# Editing a nanobody against HmoA

The target is the heme-degrading monooxygenase HmoA from Parvularcula.

Target sequence: MTKHAAFYHWKVKSGREEEFEAAWAKVTEDGKSRCGSLGATLSRCDDGTYAAYALWPDKESREKCWLGDQSQTEEAKALVDCTEEKLSEVLMDVKTDMMG

Starting nanobody, numbered sequentially along the chain: EVQLVESGGGLVQAGGSLRLSCAASGSTFSSFLMRWYRQAPGKQRELVASISYSGYTYYVDSVKGRFTISRDNAENTLYLQMNSLKPEDTAVYYCWDRDEPLTLKSYWGQGTQVTVSS

Here is the predicted structure of the unmutated complex.
């Protein structure tokens, strides 16, 4: 199975960066524990925006993760509320993985 | 902003079939996840079925084997084929759309009435 990745880029509301980071971490942990996500990194870009790279065992596992009604959690709501704008999302099949 | 318009509801006898449609429009529509919900009089709105962009599906137990959710990504349209209808399926059926995972930016239609008579 080809691993599947998602890249996200957001502008976070000024002053709400810590809240965004905490909410993101909880949503990511849910995806790992419930859906088999391989994890993700969240980075603050040099311009102050935020980016994440998330890895999944396959495209199916990512898409299935959200089919039930779990998307209504307080952490998912908090993530949206802290976000000023979603700048981009890029979905990718992993061709070569040289991470440890 | 996404707008959702449901159609296809109506009155049908028990054992019958209906096909609901939901047309989605708007400049921000990306349709990562679409769902049908329903609300019977005096009850809370409940999930009926979900479908991902690639066509993976989920159904609540009460409709498995009787209802089929599908989508046409080129037409931005969501469908619910309802077979073997029962009086307990009587409800207002709502289309729901979320354009991104991990966001709460979601959209609701106005609903279409389905009435199943015995």
């Amino acid at each position: 199975m080809t691993k599947h990745a998602a890249f996200y880029h957001w502008k976070v509301k000024s002053g709400r960066e810590e809240e965004f980071e905490a909410a993101w971490a909880k949503v990511t942990e849910d995806g790992k524990s419930r859906c088999g996500s391989l994890g993700a990194t969240l980075s603050r870009c040099d311009d102050g925006t935020y980016a994440a790279y998330a890895l999944w065992p396959d495209k199916e596992s990512r898409e299935k993760c959200w089919l039930g009604d779990q998307s209504q959690t307080e952490e998912a709501k908090a993530l949206v509320d802290c976000t000023e704008e979603k700048l981009s999302e890029v979905l990718m099949d992993v061709k070569t993985d040289m991470m440890g | 902003e996404v707008q959702l318009v449901e159609s296809g509801g109506g009155l049908v006898q028990a054992g019958g079939s209906l096909r609901l449609s939901c047309a989605a429009s708007g400049s921000t529509f990306s349709s990562f996840l679409m769902r049908w919900y329903r609300q019977a009089p005096g009850k809370q709105r409940e999930l009926v079925a979900s479908i991902s962009y690639s066509g993976y599906t989920y159904y609540v137990d009460s409709v498995k084997g009787r209802f089929t959710i599908s989508r046409d990504n080129a037409e931005n349209t969501l469908y619910l084929q309802m077979n073997s209808l029962k009086p307990e399926d009587t409800a207002v059926y709502y289309c729901w759309d979320r354009d991104e995972p991990l966001t709460l930016k979601s959209y609701w239609g106005q609903g279409t009435q389905v009435t199943v008579s015995s």

None of these binders has been made or assayed, so all structures and binding outcomes are predictions.

1. The variant carries I51A, S52P and L102F, and computed binding goes down sharply from the starting design, the initial baseline. There, binder S52 hydrogen-bonds to target E63, binder L102 rests on target V27 and W66, and binder I51 grazes target L67. The variant cannot be placed reliably. Proline removes the hydroxyl and may distort CDR2, though no edit is tested alone.

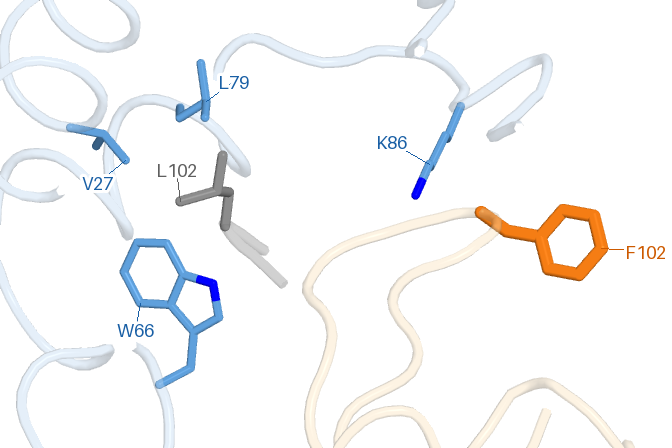
L102F overlaid on the baseline pose near target V27 and W66, with the old side chain gray, the new one orange and target residues blue. Dashes in these pictures mark polar contacts in a single prediction; the text goes by what most predictions agree on, which may be fewer bonds.

2. With S52D, Y58R and T103S, the nanobody is predicted to bind much more weakly. No dependable complex emerges. Aspartate would put a negative charge beside target E63, and arginine would replace the ring lying against target L67. Either seems a likelier cause than the edit to binder T103, which only brushes target V80.

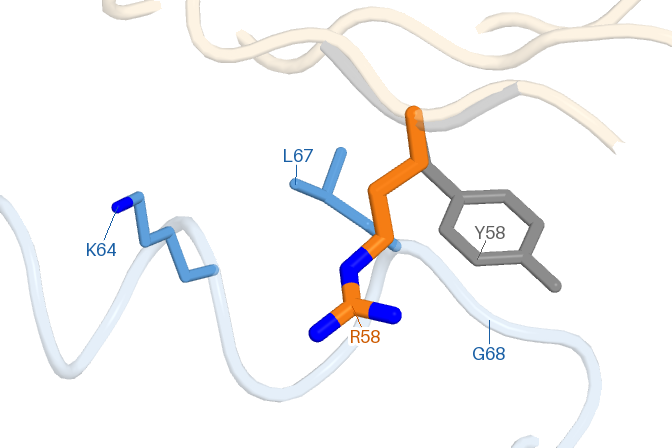
Y58R laid onto the baseline pose beside target K64, L67 and G68.

3. Y58N, L102F and T103V leave computed binding about level, and the baseline stays. Binder N58 still touches target L67. Binder F102 reaches target Y8, W10, W24, V27 and L79, a broader hydrophobic patch than leucine covers. Binder V103 meets target K86, while binder E100 trades its salt bridge with that lysine for one with target R62. Gains and losses may cancel.

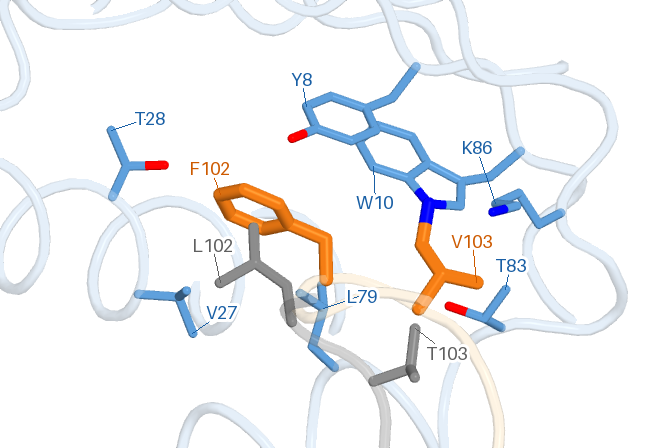
L102F and T103V among target Y8, W10, V27, L79 and K86.

4. S52Y, P101M and L104Y are predicted to diminish binding greatly. The baseline has a small serine against target E63, proline on target W66 and leucine on target V80. All three replacements are larger, so crowding is plausible, but the modelled arrangement is too uncertain to show it.

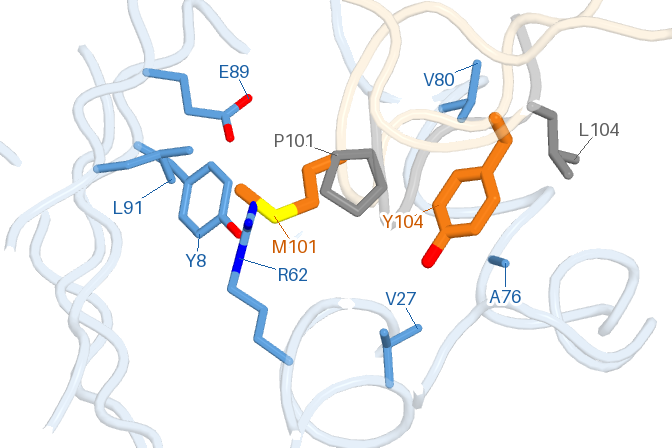
L104Y and P101M superimposed on the baseline pose near target R62, V80 and E89.

5. Computed binding drops steeply with F32V, R35Y and S50D, and the variant finds no convincing position. In the baseline, binder R35 forms a salt bridge with target D69 and hydrogen-bonds to the backbone of target W66 and G68, a network tyrosine is unlikely to reproduce. Valine also offers less surface to target R62 and W66, and aspartate adds charge where serine bonds to the backbone of target L67.

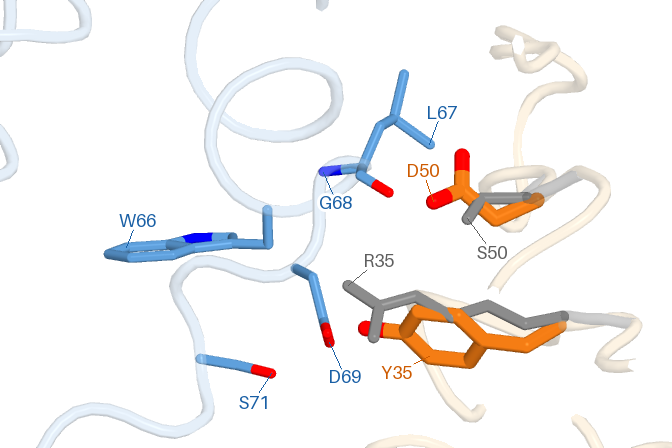
R35Y and S50D on the baseline pose, facing target W66, L67, G68 and D69.

6. The variant with S54F, Y58R and P101D is predicted to bind far more weakly. Its placement is unresolved, leaving only the old contacts as a guide. Phenylalanine lacks the hydroxyl that binder S54 offers target E63, and the other edits bring charges to hydrophobic contacts with target L67 and W66.

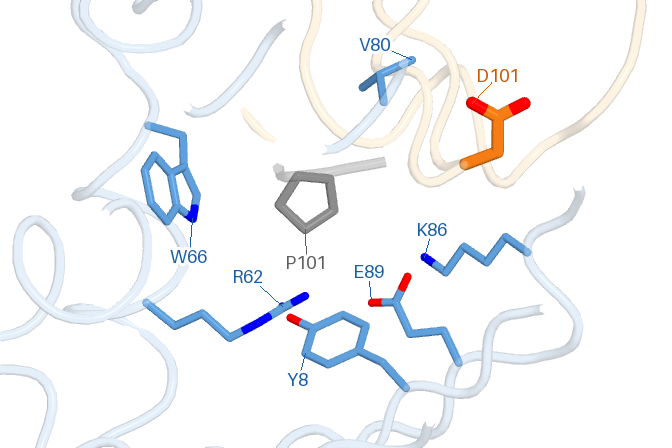
P101D overlaid on the baseline pose near target W66, K86 and E89.

7. Y53I, R98L and L102F are predicted to boost binding, and this variant becomes the baseline. Binder F102 keeps leucine's contacts with target V27 and W66 and adds target Q70 and A76, suggesting that the ring fills this site better. Binder position 53 still only skims target E63, and position 98 gives up a faint contact with target S71. L102F also appears in variants 1 and 3 without a net gain, so the accompanying edits seem to matter.

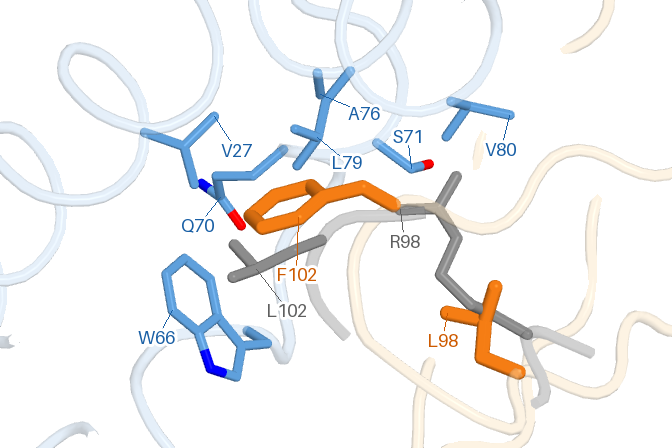
L102F and R98L with target V27, W66, Q70, S71 and A76.

8. After M34Q, L98Q and T103S, computed binding is essentially unchanged, and the edits are not kept. Binder positions 34 and 98 have no stable target contact before or after, and binder S103 just reaches target V80, which may explain the tolerance. Binder F102 exchanges target A76 for target Y8 and L79.

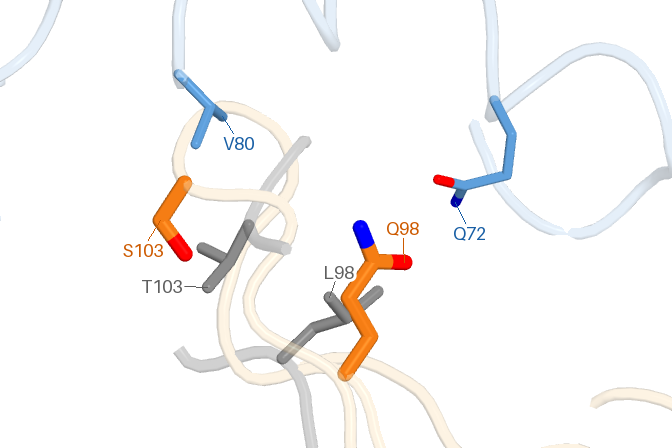
L98Q and T103S near target Q72 and V80.

9. R35Y, S54K and T103L send computed binding far down, with no trustworthy bound structure. Binder R35 by now also hydrogen-bonds to target S71, and replacing it probably disrupts that whole polar network. Lysine could attract target E63 but may be too long to mimic serine's close hydrogen bond. Binder T103 has no lasting contact to lose.

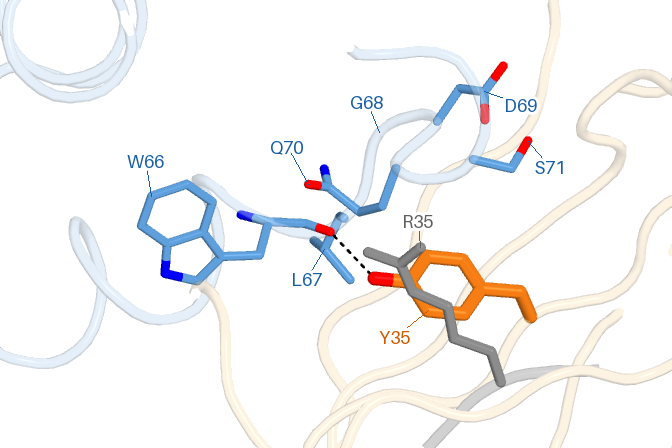
R35Y beside the target stretch from W66 to S71.

10. Combining R35H, Y56V and F102N is predicted to diminish binding severely. The new contacts cannot be read with confidence. Histidine is shorter than arginine and mostly neutral, a poorer partner for target D69. Valine is unlikely to span target E60, E63 and K64 as tyrosine does, and asparagine puts a polar amide where a ring meets target V27 and W66.

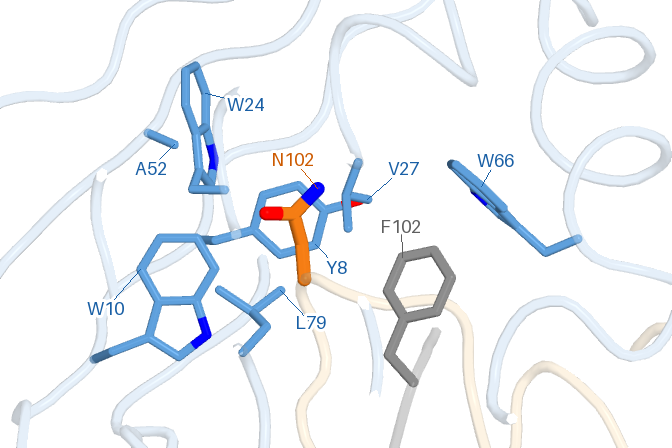
F102N laid onto the baseline pose among target Y8, W10, V27, W66 and L79.

11. With F32Y, L33N and Y58Q, computed binding goes down. Binder N33 only grazes target L67, which leucine packs against, and binder Q58 retains target L67 but loses target G68. The nanobody shifts, taking its F102 off target W66 and bringing its D99 near the like-charged target E89. Reduced hydrophobic cover may be responsible, while binder position 32 is marginal both before and after.

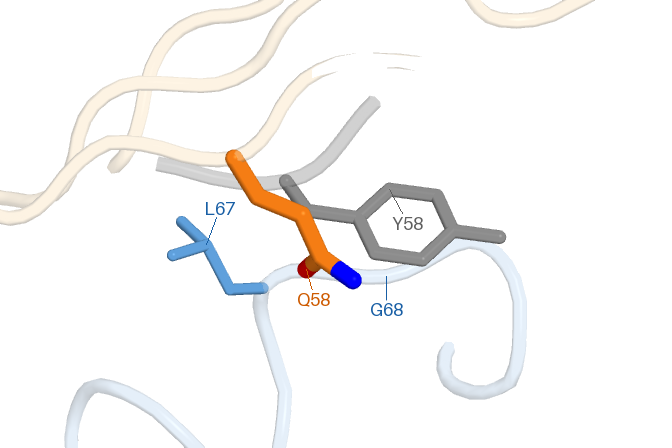
Y58Q next to target L67 and G68.

12. F32K, R35H and S52R give a variant predicted to bind much more weakly, without a settled position on the target. Binder F32 has only light contacts with target R62 and W66, but the other edits remove the arginine paired with target D69 and the hydroxyl bonded to target E63. Added positive charge does not compensate, perhaps because binder position 52 has little room.

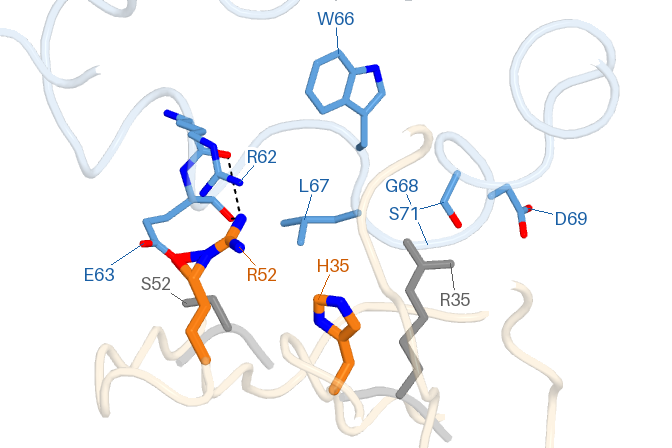
R35H and S52R with target E63, W66, D69 and S71.

13. Computed binding goes up markedly with M34K, S52T and L104A, and all three pass into the baseline. Binder T52 keeps the hydrogen bond to target E63 and adds packing on target L67, plausibly through its extra methyl group. Binder A104 largely withdraws from target V80, and binder K34 makes no stable contact. Elsewhere, binder L98 settles on target W66, and binder R35 and W96 engage target T73. The gain comes despite binder R35 losing its bonds to target G68 and D69, and binder L33 leaving target L67. No single edit can take the credit.

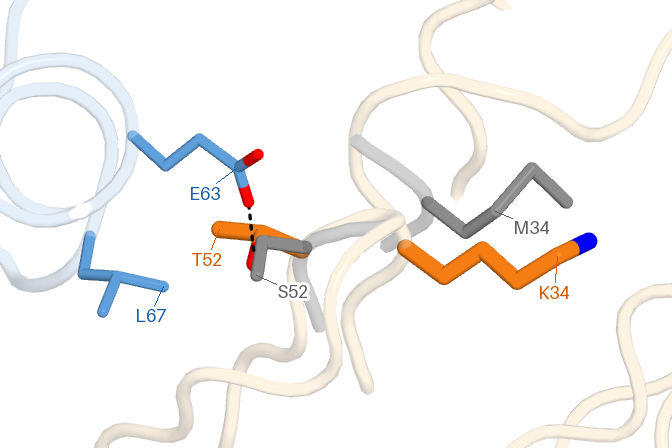
S52T and M34K, shown with target E63 and L67.

14. F32R, S50R and I51R are predicted to diminish binding heavily, and no credible complex results. Binder F32 now lies against target E63 and W66, while binder S50 and I51 lightly touch target L67. Three long, charged side chains may crowd this partly hydrophobic surface or disturb the nanobody's own fold.

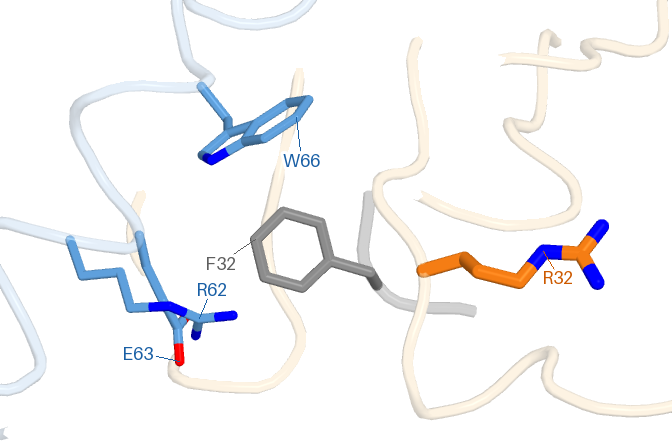
F32R superimposed on the baseline pose near target R62, E63 and W66.

15. Carrying S54G, A104P and S106Q, the nanobody is predicted to bind far more weakly. Binder G54 keeps the backbone hydrogen bond to target E63, but the side-chain bond is gone. Binder P104 packs against target V80, and binder Q106 brushes target Q72. Contacts return at target L67 and G68, yet binder R35 and W96 release target T73, and binder P101 loses its backbone bond to target K86. Both the missing hydroxyl and this rearrangement could contribute.

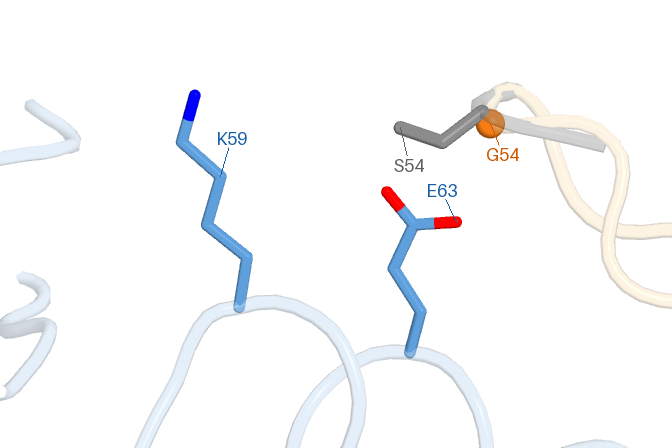
S54G beside target K59 and E63.

16. T52S, L98Q and A104L bring computed binding down a long way. Binder S52 holds target E63 but loses target L67, and binder Q98 leaves target W66. Binder L104 gains target V80, T83 and E85, and the salt bridge to target D69 returns, but the same links to target T73 and K86 disappear as in variant 15. L98Q, tolerated in variant 8, may cost more now that leucine has a contact to lose. Binder K34 remains, so it cannot sustain the earlier gain against these edits.

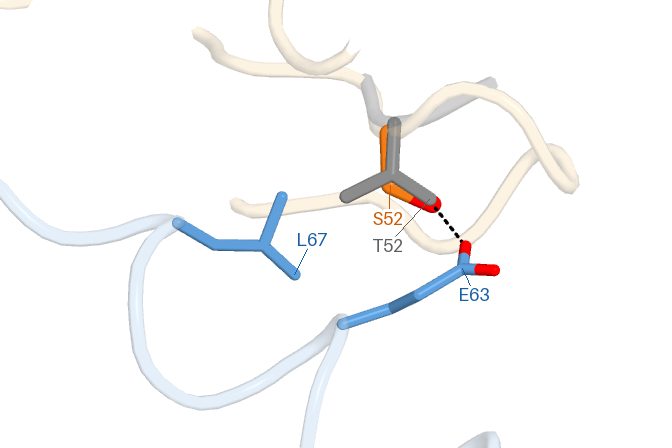
T52S against target E63 and L67.

17. The edits T52P, Y56H and A104L are predicted to diminish binding greatly, leaving the binding mode uncertain. Proline again removes the hydroxyl serving target E63, and histidine offers a smaller ring to target E60, E63 and K64. Leucine at binder position 104 is compatible with a defined complex in earlier designs, so the CDR2 edits are the likelier source of the uncertainty.

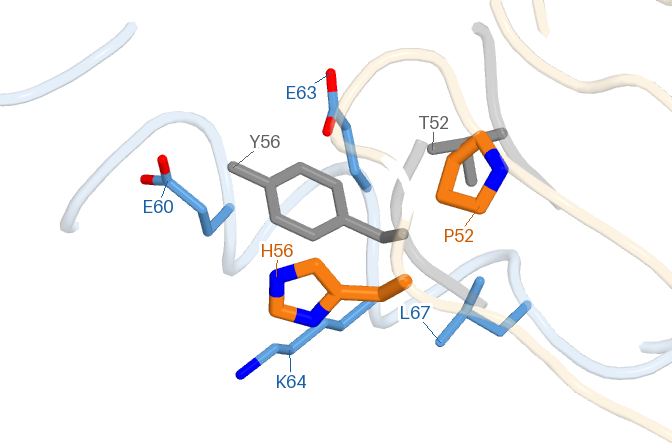
Y56H and T52P with target E60, E63, K64 and L67.

The best design is variant 13, which is predicted to bind far more tightly than the start and has a confidently modelled interface. It carries M34K, S52T, Y53I, R98L, L102F and L104A.

Final sequence: EVQLVESGGGLVQAGGSLRLSCAASGSTFSSFLKRWYRQAPGKQRELVASITISGYTYYVDSVKGRFTISRDNAENTLYLQMNSLKPEDTAVYYCWDLDEPFTAKSYWGQGTQVTVSS

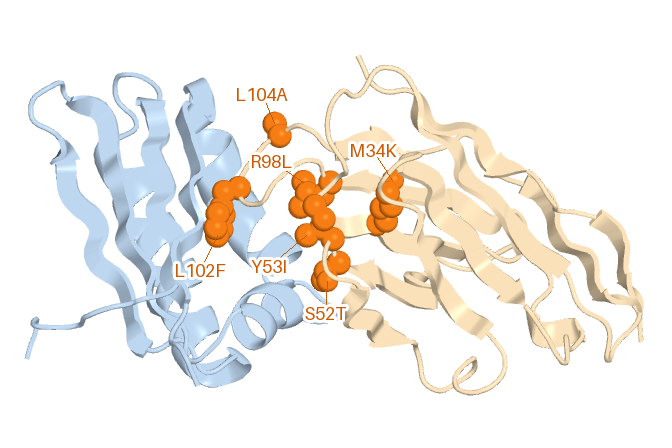
The final complex, with the target pale blue, the binder pale orange and side chains that differ from the start as orange spheres.

Against this target, the predictions favor small hydroxyl side chains around target E63: threonine at binder position 52 and serine at 54. Beside them, binder Y56 covers the target helix from E60 to K64, and binder Y58 covers target L67 and G68. They also favor hydrophobic groups around target W66, supplied by binder F32, L33, L98, P101 and F102, with the last extending to target Y8, W10, V27, A76 and L79.

Arginine is favored at binder position 35, where it hydrogen-bonds to target S71, T73 and the W66 backbone, although its salt bridge to target D69 appears dispensable. Alanine at binder position 104 accompanies the best result, but its contribution is not isolated, and direct contacts do not explain any benefit from binder K34 or I53.

The predictions disfavor replacing binder R35, putting proline, bulk or charge at binder position 52, removing the hydroxyl at 54, and adding charge at the hydrophobic contacts with target W66 and L67. Each of these preferences is inferred from edits made in combination.